# Side-chain replacements in a nanobody against a Polaribacter MerR family regulator

The target is a MerR family transcriptional regulator from Polaribacter, or possibly one domain of it: MEYNIIASPLANSTYLQNIDYLEMHWSEKEVINFITKVSDIIIILKLSPETFKKWEKDKTIHKVEVLKQITLYYQIATKDVELLLFFNNLQDPNKLNEFLQ

The starting binder is a 124-residue nanobody (VHH): QVQLQESGGGLVQAGGSLRLSCAASGRTFILLVMGWFRQAPGKEREFVAAVDLRDGSTYYADSVKGRFTISRDNAKNTVFLQMNSLKPEDTAVYYCAGDRLAIRIRSPDAYNYWGKGTQVTVSS

Predicted starting complex, target first:
């Protein structure tokens, strides 16, 4: 079975925010690395979304490290995988709980 | 921020050809897919063609397969739609679109960036 991948508005905005962060503080090469790793993860999620570990605070949410400083949170539904948030770990960790509640 | 600009639309007789161009500007390195959609009056926007900017894979709607060809320049900032053997039913506003996640290439709601559109009119 192949899952449909859906990106929430927050996932879309945080994806772009992390690209901005990487471009400003790192390099275009690191931006391309991030984009490539996200693309590779999406391929896995389409076929095997249970591959990555569950978030300890809510076991219905899975998480996967994209870069050491950026983690993707997502949920699995019947035919869909919903991307919830690309969280930059260098930001206030309390914001993660507020975003995902 | 990415901006998309279409050009090359116009009036053409049935059986004729047109070549549409879409130039991407701004932060173009975030785009993974560029594609074309079209919308005729009173109809929903429909998929025409797309190209994956990483590996060059191309995708076509069944209604245009064999008649239309999508291609891109070496810099991957411009995509082209060569439209041959045009029919009156190809009449529409053609929109360039860009997608940064490559989730659902054929679905218009998956695309984050859109041009303003260019009119293509095919006369009998």
């Amino acid at each position: 079975m192949e899952y449909n991948i859906i990106a929430s508005p927050l996932a879309n905005s945080t994806y772009l925010q992390n690209i901005d962060y990487l471009e400003m503080h790192w390099s275009e090469k690191e931006v391309i690395n991030f984009i490539t790793k996200v693309s590779d993860i999406i391929i896995i999620l389409k076929l095997s979304p249970e591959t990555f570990k569950k978030w300890e605070k809510d076991k219905t949410i899975h998480k996967v490290e994209v870069l050491k400083q950026i983690t993707l949170y997502y949920q699995i539904a019947t035919k869909d995988v919903e991307l919830l948030l690309f969280f930059n770990n260098l930001q206030d960790p309390n914001k993660l709980n507020e975003f995902l509640q | 921020q990415v901006q998309l600009q279409e050009s090359g639309g116009g009036l053409v007789q049935a059986g004729g050809s047109l070549r549409l161009s879409c130039a991407a500007s701004g932060r173009t390195f975030i785009l993974l897919v560029m594609g074309w959609f079209r919308q005729a009056p009173g109809k929903e926007r429909e998929f025409v063609a797309a190209v994956d900017l990483r590996d060059g894979s191309t995708y076509y709607a069944d209604s245009v397969k064999g008649r239309f060809t999508i291609s891109r320049d070496n810099a991957k900032n411009t995509v082209f739609l060569q439209m041959n053997s045009l029919k009156p039913e190809d009449t529409a506003v053609y929109y360039c679109a860009g997608d940064r996640l490559a989730i659902r290439i054929r679905s218009p709601d998956a695309y984050n960036y859109w041009g303003k559109g260019t009119q293509v009119t095919v006369s009998s």

The site on the target combines a helical surface, including Asn12, Tyr15, Leu16, Val31, Ile35 and Ile42, with strand residues Asn4 to Ala7 and Leu83. Numbering is sequential along each chain and follows no antibody scheme.

All structures and binding changes here are computed by modelling each variant with the target, and none is measured. Each mutant is compared with the parent, meaning the best design up to that point.

## Leu32→Lys

The binder's Leu32, in CDR1, rests against the target's Ile35. Leu32→Lys is predicted to make the binder less potent than the parent. The model cannot place the mutant with confidence, perhaps because a charged amine is a poor partner for isoleucine.

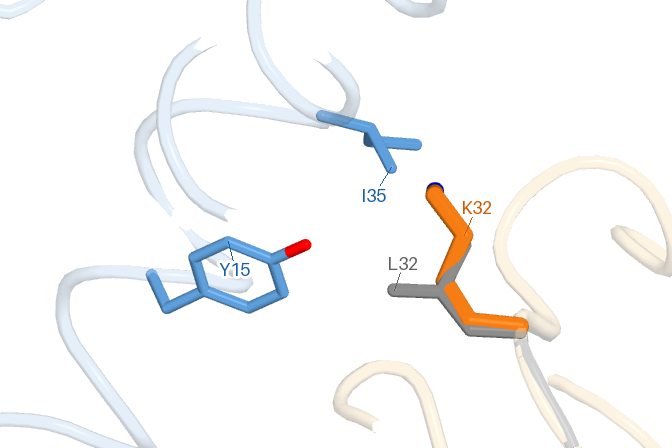
Leu32→Lys laid onto the parent's pose near Tyr15 and Ile35, with the old side chain gray, the new one orange and target residues blue. Only one of the repeated predictions is pictured each time, with dashes for its possible hydrogen bonds; the text goes by what most predictions agree on, which may be fewer bonds.

## Ile103→Leu

In CDR3, Ile103 contacts the target's Ile5, Ala7 and Ile42, bridging strand and helix. Under Ile103→Leu, the modelled interface becomes stronger, and this mutant becomes the parent.

Leucine keeps Ile5 and Ile42, so added contacts do not explain the gain. It has the same volume as isoleucine but branches one carbon farther from the backbone, which may suit this nonpolar patch better.

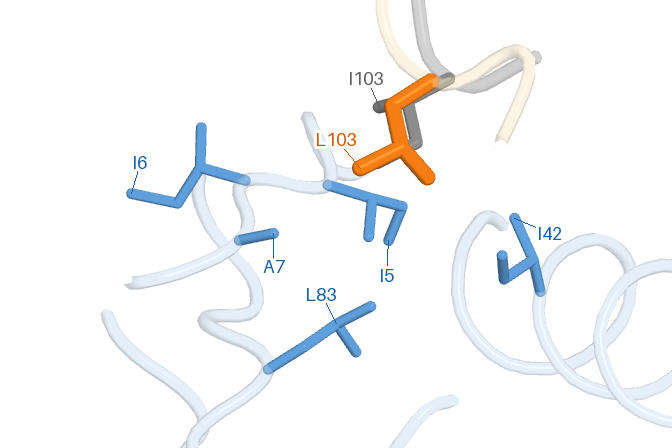
Ile103→Leu among the target's Ile5, Ile6, Ala7, Ile42 and Leu83.

## Tyr113→Leu

Tyr113 in CDR3 only grazes the target's Leu16. With Tyr113→Leu, the binder is expected to bind about as strongly, so the parent stays. Leu113 has no lasting target contact, while the binder's Leu103 picks up Ala7 and Leu83. The tyrosine's glancing contact probably contributes little.

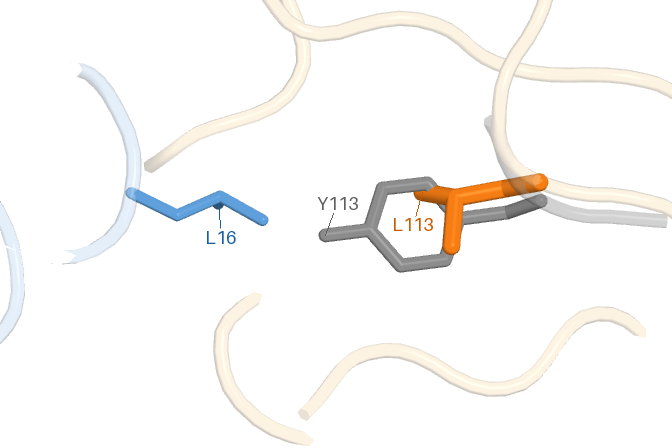
Tyr113→Leu with the target's Leu16.

## Phe29→Asn

The ring of Phe29 in CDR1 lies against the target's Val31. With Phe29→Asn in place, predicted binding falls sharply. Asn29 hydrogen-bonds to the target's Glu28 but gives up Val31. An exposed hydrogen bond competes with water and probably cannot repay the lost hydrophobic packing.

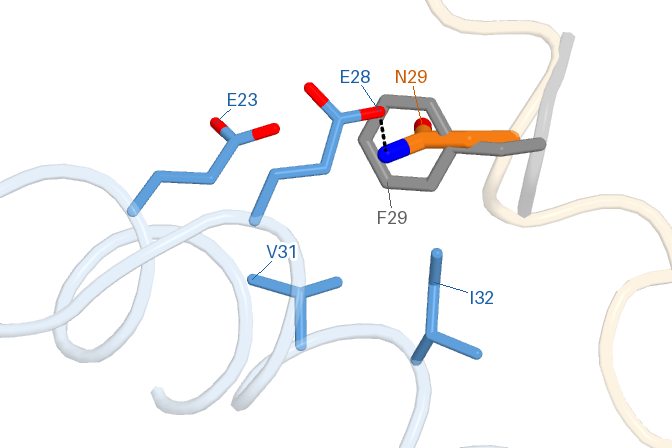
Phe29→Asn near the target's Glu23, Glu28, Val31 and Ile32.

## Tyr113→Phe

This replacement removes only the hydroxyl from the tyrosine that brushes the target's Leu16. The computation places Tyr113→Phe below the parent. As with leucine here, position 113 loses steady contact and Leu103 gains Ala7 and Leu83. The contacts do not explain why phenylalanine fares worse than leucine.

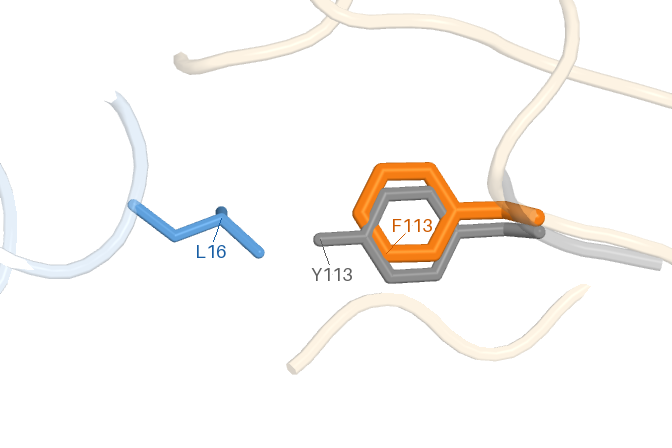
Tyr113→Phe with the target's Leu16.

## Leu101→Glu

Leu101 in CDR3 packs against the target's Tyr15. The Leu101→Glu mutant is a much weaker predicted binder than the parent, and no reliable docked arrangement emerges. Putting a carboxylate in this largely nonpolar spot would likely strip it of water without supplying a countercharge.

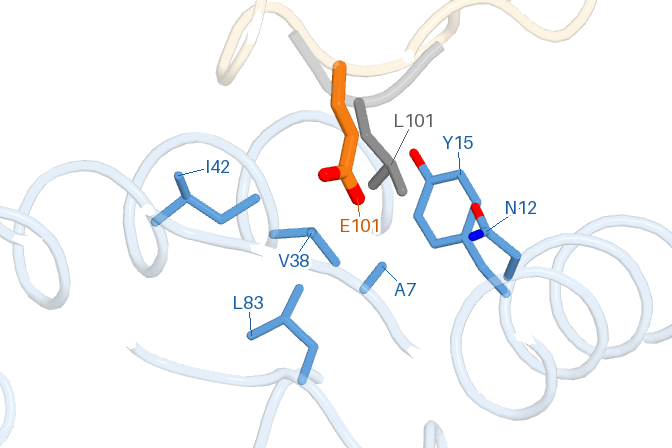
Leu101→Glu laid onto the parent's pose, near the target's Asn12, Tyr15, Val38 and Ile42.

## Leu103→Asp

The parent's Leu103 sits against the target's Ile5 and Ile42. Leu103→Asp is predicted to leave the binder far less potent, with its placement uncertain. Aspartate branches at the same carbon as leucine but is charged, which suggests that the patch needs hydrocarbon as well as shape.

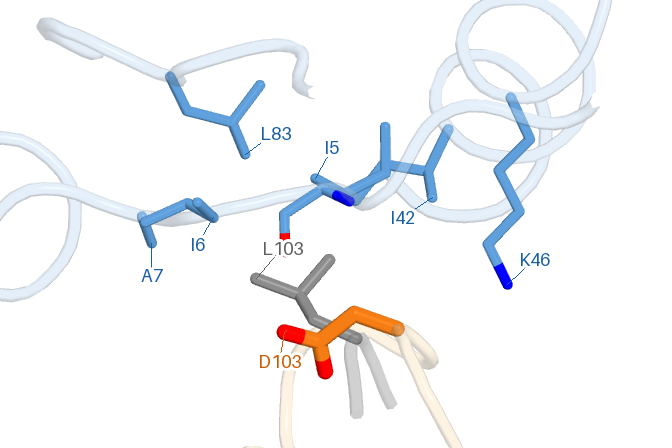
Leu103→Asp near the target's Ile5, Ala7, Ile42, Lys46 and Leu83.

## Ile30→Ser

In the current parent, Ile30 of CDR1 contacts the target's Ile19. Under Ile30→Ser, the computed interface becomes much weaker, and the model settles on no convincing complex. Serine is probably too short and polar to cover this hydrophobic stretch of helix.

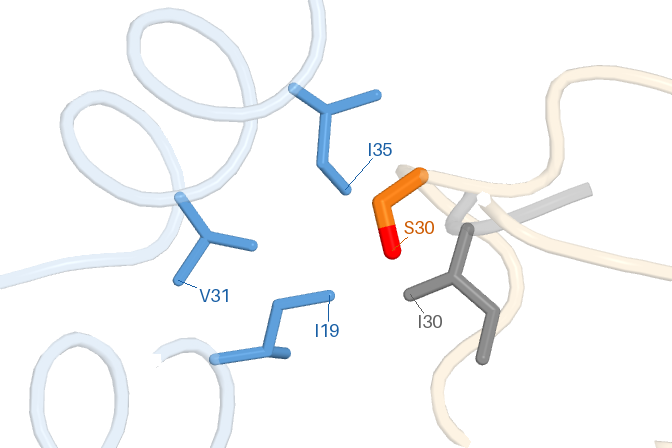
Ile30→Ser near the target's Ile19, Val31 and Ile35.

## Leu103→Phe

Here an aromatic ring replaces the leucine that touches the target's Ile5 and Ile42. With Leu103→Phe, the binder is expected to bind far less strongly, and no dependable binding geometry is found. Phenylalanine is hydrophobic too, so its larger, rigid ring is the likely problem.

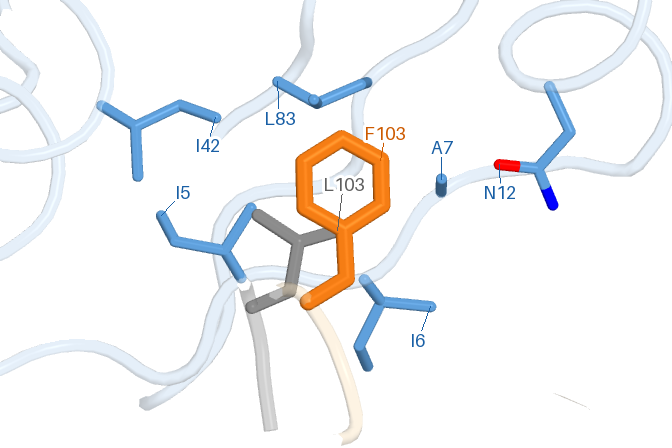
Leu103→Phe near the target's Ile5, Ala7, Ile42 and Leu83.

## Leu101→Met

Methionine offers a longer, unbranched alternative to the leucine lying on the target's Tyr15. With Leu101→Met in place, predicted binding stays about level, and the parent is kept. Met101 retains Tyr15 and also reaches the target's Phe86. A flexible nonpolar chain seems to do leucine's job, although the added contact brings no clear benefit.

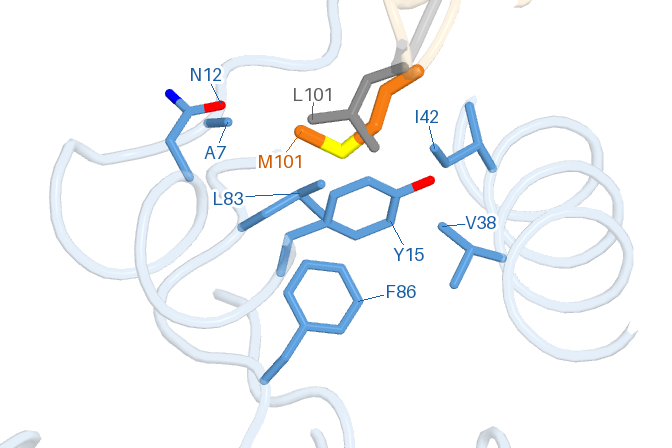
Leu101→Met near the target's Tyr15, Val38, Ile42, Leu83 and Phe86.

## Ala110→Ser

Ala110 in CDR3 has no persistent contact with the target. The computation places Ala110→Ser above the parent, so Ser110 is carried forward alongside Leu103. The serine makes no steady target contact either. An effect on loop conformation is possible, but the contacts do not explain the gain.

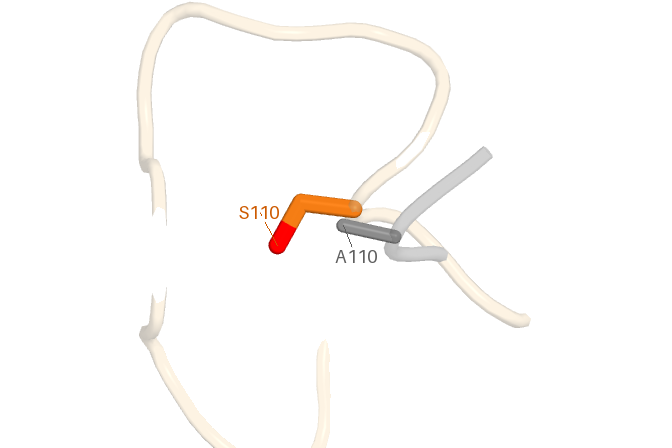
Ala110→Ser, with no target residue close enough to be drawn.

## Leu103→Phe with Ser110

In the new parent, Leu103 touches the target's Ile5 and Ile42, and its backbone hydrogen-bonds to the target's Lys46. The Leu103→Phe mutant is a far weaker predicted binder than this parent. Its docking is again uncertain, so Ser110 apparently makes no room for the ring.

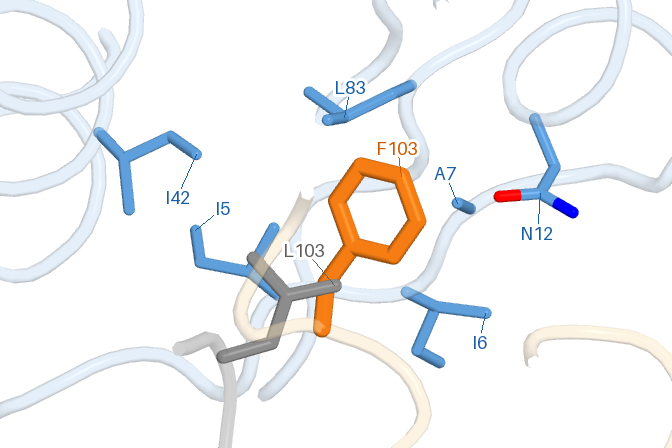
Leu103→Phe in the Ser110 parent, near the target's Ile5, Ala7, Ile42 and Leu83.

## Leu103→Pro

Proline changes both the side chain that meets the target's Ile5 and Ile42 and the backbone that bonds to Lys46. Leu103→Pro is predicted to make the binder much less potent, and no trustworthy complex is obtained. Proline reaches less far than leucine and restricts the backbone, either of which could spoil the fit.

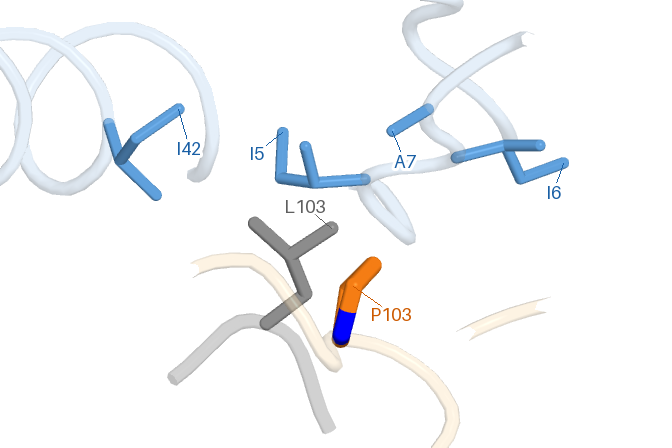
Leu103→Pro near the target's Ile5, Ile6, Ala7 and Ile42.

## Leu101→Thr

This replacement puts a short, hydroxyl-bearing residue where leucine covers the target's Tyr15. Under Leu101→Thr, the modelled interface becomes far weaker, with no well-defined binding mode. Together with the glutamate and methionine mutants, this suggests that position 101 needs a nonpolar chain of sufficient length.

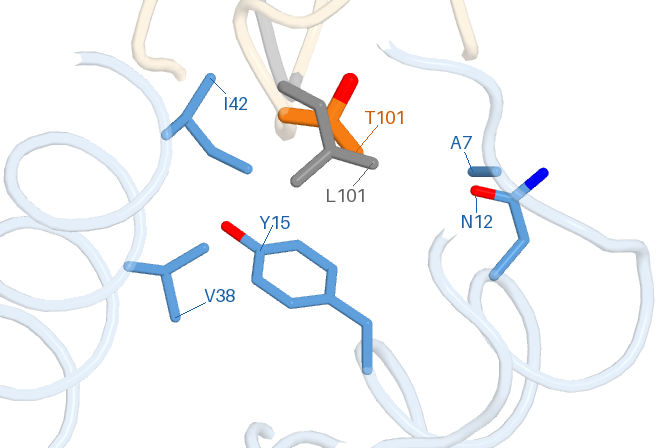
Leu101→Thr near the target's Asn12, Tyr15, Val38 and Ile42.

## Leu103→Val

Valine is one carbon smaller than Leu103, which contacts the target's Ile5 and Ile42 and bonds to Lys46 through its backbone. With Leu103→Val, the binder is expected to bind much less strongly.

Val103 still touches both isoleucines but loses the Lys46 bond, while the binder's Phe29 gains contact with Glu28. Valine probably underfills the space. Like isoleucine, it also branches next to the backbone, which may be unfavorable here.

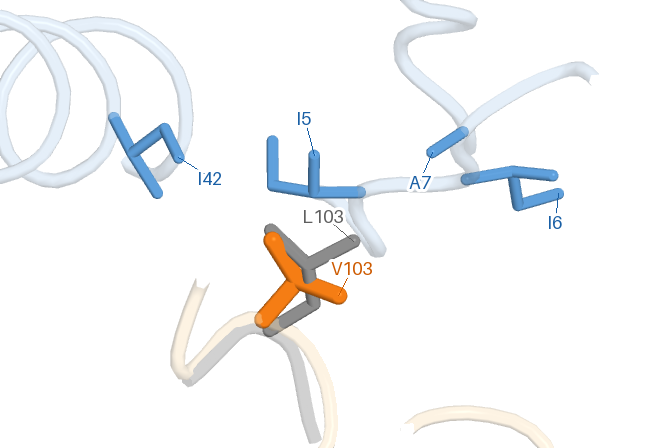
Leu103→Val near the target's Ile5, Ile6, Ala7 and Ile42.

## Leu32→Gln

A neutral amide now replaces the leucine resting on the target's Ile35. With Leu32→Gln in place, predicted binding falls.

Gln32 keeps Ile35 and hydrogen-bonds to the target's Ser39, but Arg54 in the binder's CDR2 loses its own bond to that serine. The new bond thus seems only to displace an existing one, while glutamine, like lysine, offers Ile35 a more polar partner.

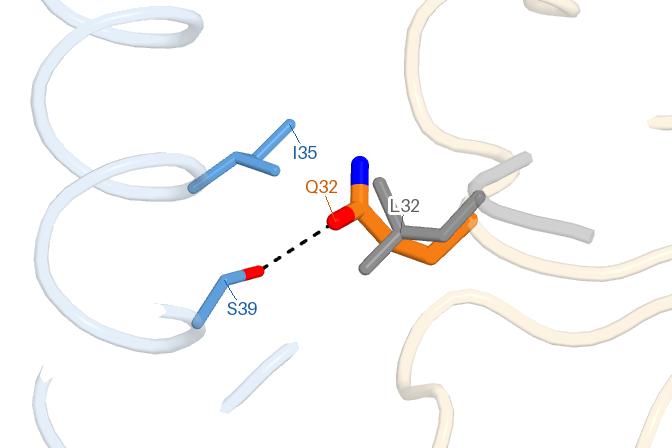
Leu32→Gln with the target's Ile35 and Ser39.

## Arg100→Tyr

Arg100 in CDR3 hydrogen-bonds to the target's Asn12 and lies along Tyr15 and Leu16. The computation places Arg100→Tyr far above the parent, and it is carried forward.

Tyr100 preserves those interactions, adds packing against Asn12, and forms a backbone hydrogen bond to Tyr15. The binder's Asn112 also gains a hydrogen bond to Asn12. A rigid ring probably covers this helical surface better than a flexible, charged chain while still allowing hydrogen bonding.

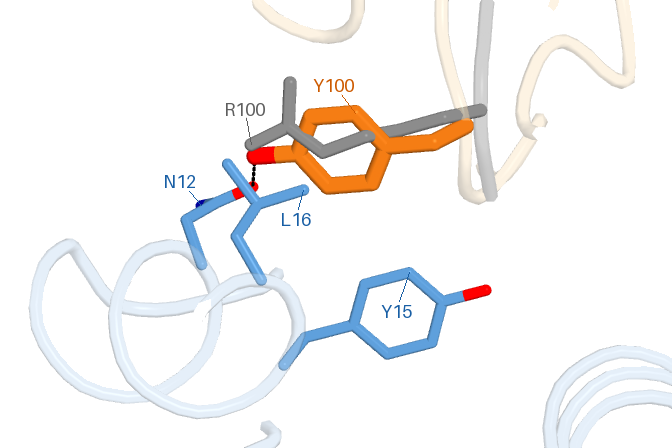
Arg100→Tyr with the target's Asn12, Tyr15 and Leu16.

## Leu103→Phe with Tyr100 and Ser110

In this parent, Leu103 nestles among the target's Ile5, Ile6, Ala7, Ile42 and Leu83. The Leu103→Phe mutant is a much weaker predicted binder than the parent.

Phe103 loses that packing and shows only a backbone hydrogen bond to Lys46, and the bond from the binder's Asn112 to Asn12 disappears too. The ring likely fails to enter the pocket and shifts the surrounding loop.

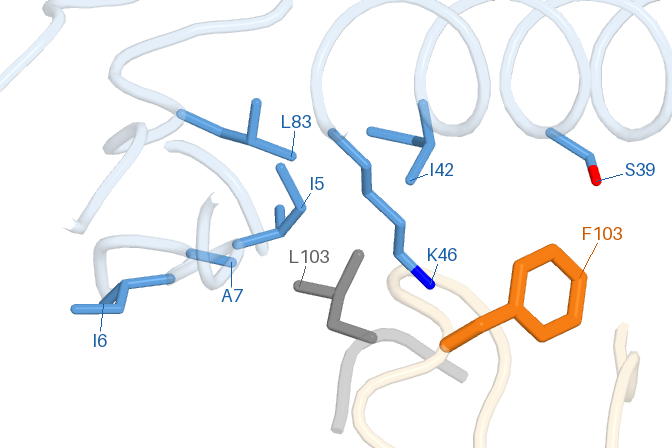
Leu103→Phe in the Tyr100 and Ser110 parent, near the target's Ile5, Ile6, Ala7, Ile42, Lys46 and Leu83.

## The resulting design

The best design overall is Arg100→Tyr/Ile103→Leu/Ala110→Ser, which has a confidently modelled interface and is predicted to bind far better than the starting nanobody.

Its sequence is: QVQLQESGGGLVQAGGSLRLSCAASGRTFILLVMGWFRQAPGKEREFVAAVDLRDGSTYYADSVKGRFTISRDNAKNTVFLQMNSLKPEDTAVYYCAGDYLALRIRSPDSYNYWGKGTQVTVSS

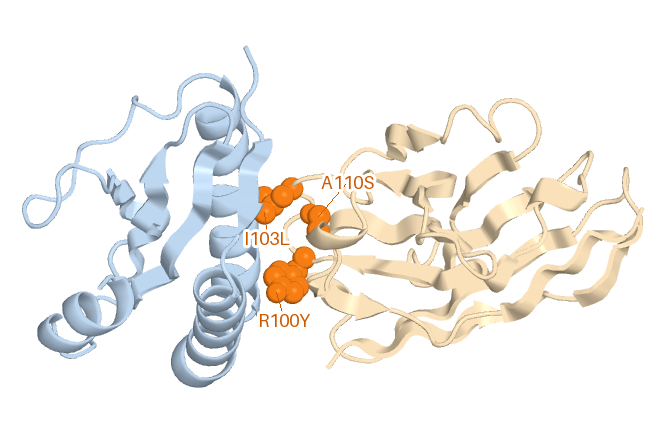
The whole final complex, with the target pale blue, the binder pale orange and the side chains that differ from the start as orange spheres.

## What this target wants from a binder

The predictions favor a hydrophobic core built from two loops. In CDR3, they favor leucine at 103 for the pocket between the target's strand residues and Ile42, leucine or methionine at 101 against Tyr15, and tyrosine at 100 along Asn12, Tyr15 and Leu16. In CDR1, they favor keeping the nonpolar Phe29, Ile30 and Leu32 on the target's Val31, Ile19 and Ile35, respectively. Serine is preferred to alanine at 110 for reasons that remain unclear.

Polar contacts surround this core. The binder's Arg27 forms salt bridges with Asp20 and Glu23, Arg54 bonds to Ser39, Arg104 meets Asn4 and the backbone of Ile5, and Asn112 bonds to Asn12. None of these binder residues was replaced, so their importance is untested.

The predictions argue against polar or charged residues at 29, 30, 32, 101 and 103, even where a new hydrogen bond forms, and against phenylalanine at 113. Position 103 appears especially selective about shape: isoleucine ranks below leucine, and valine, proline and phenylalanine rank far below it.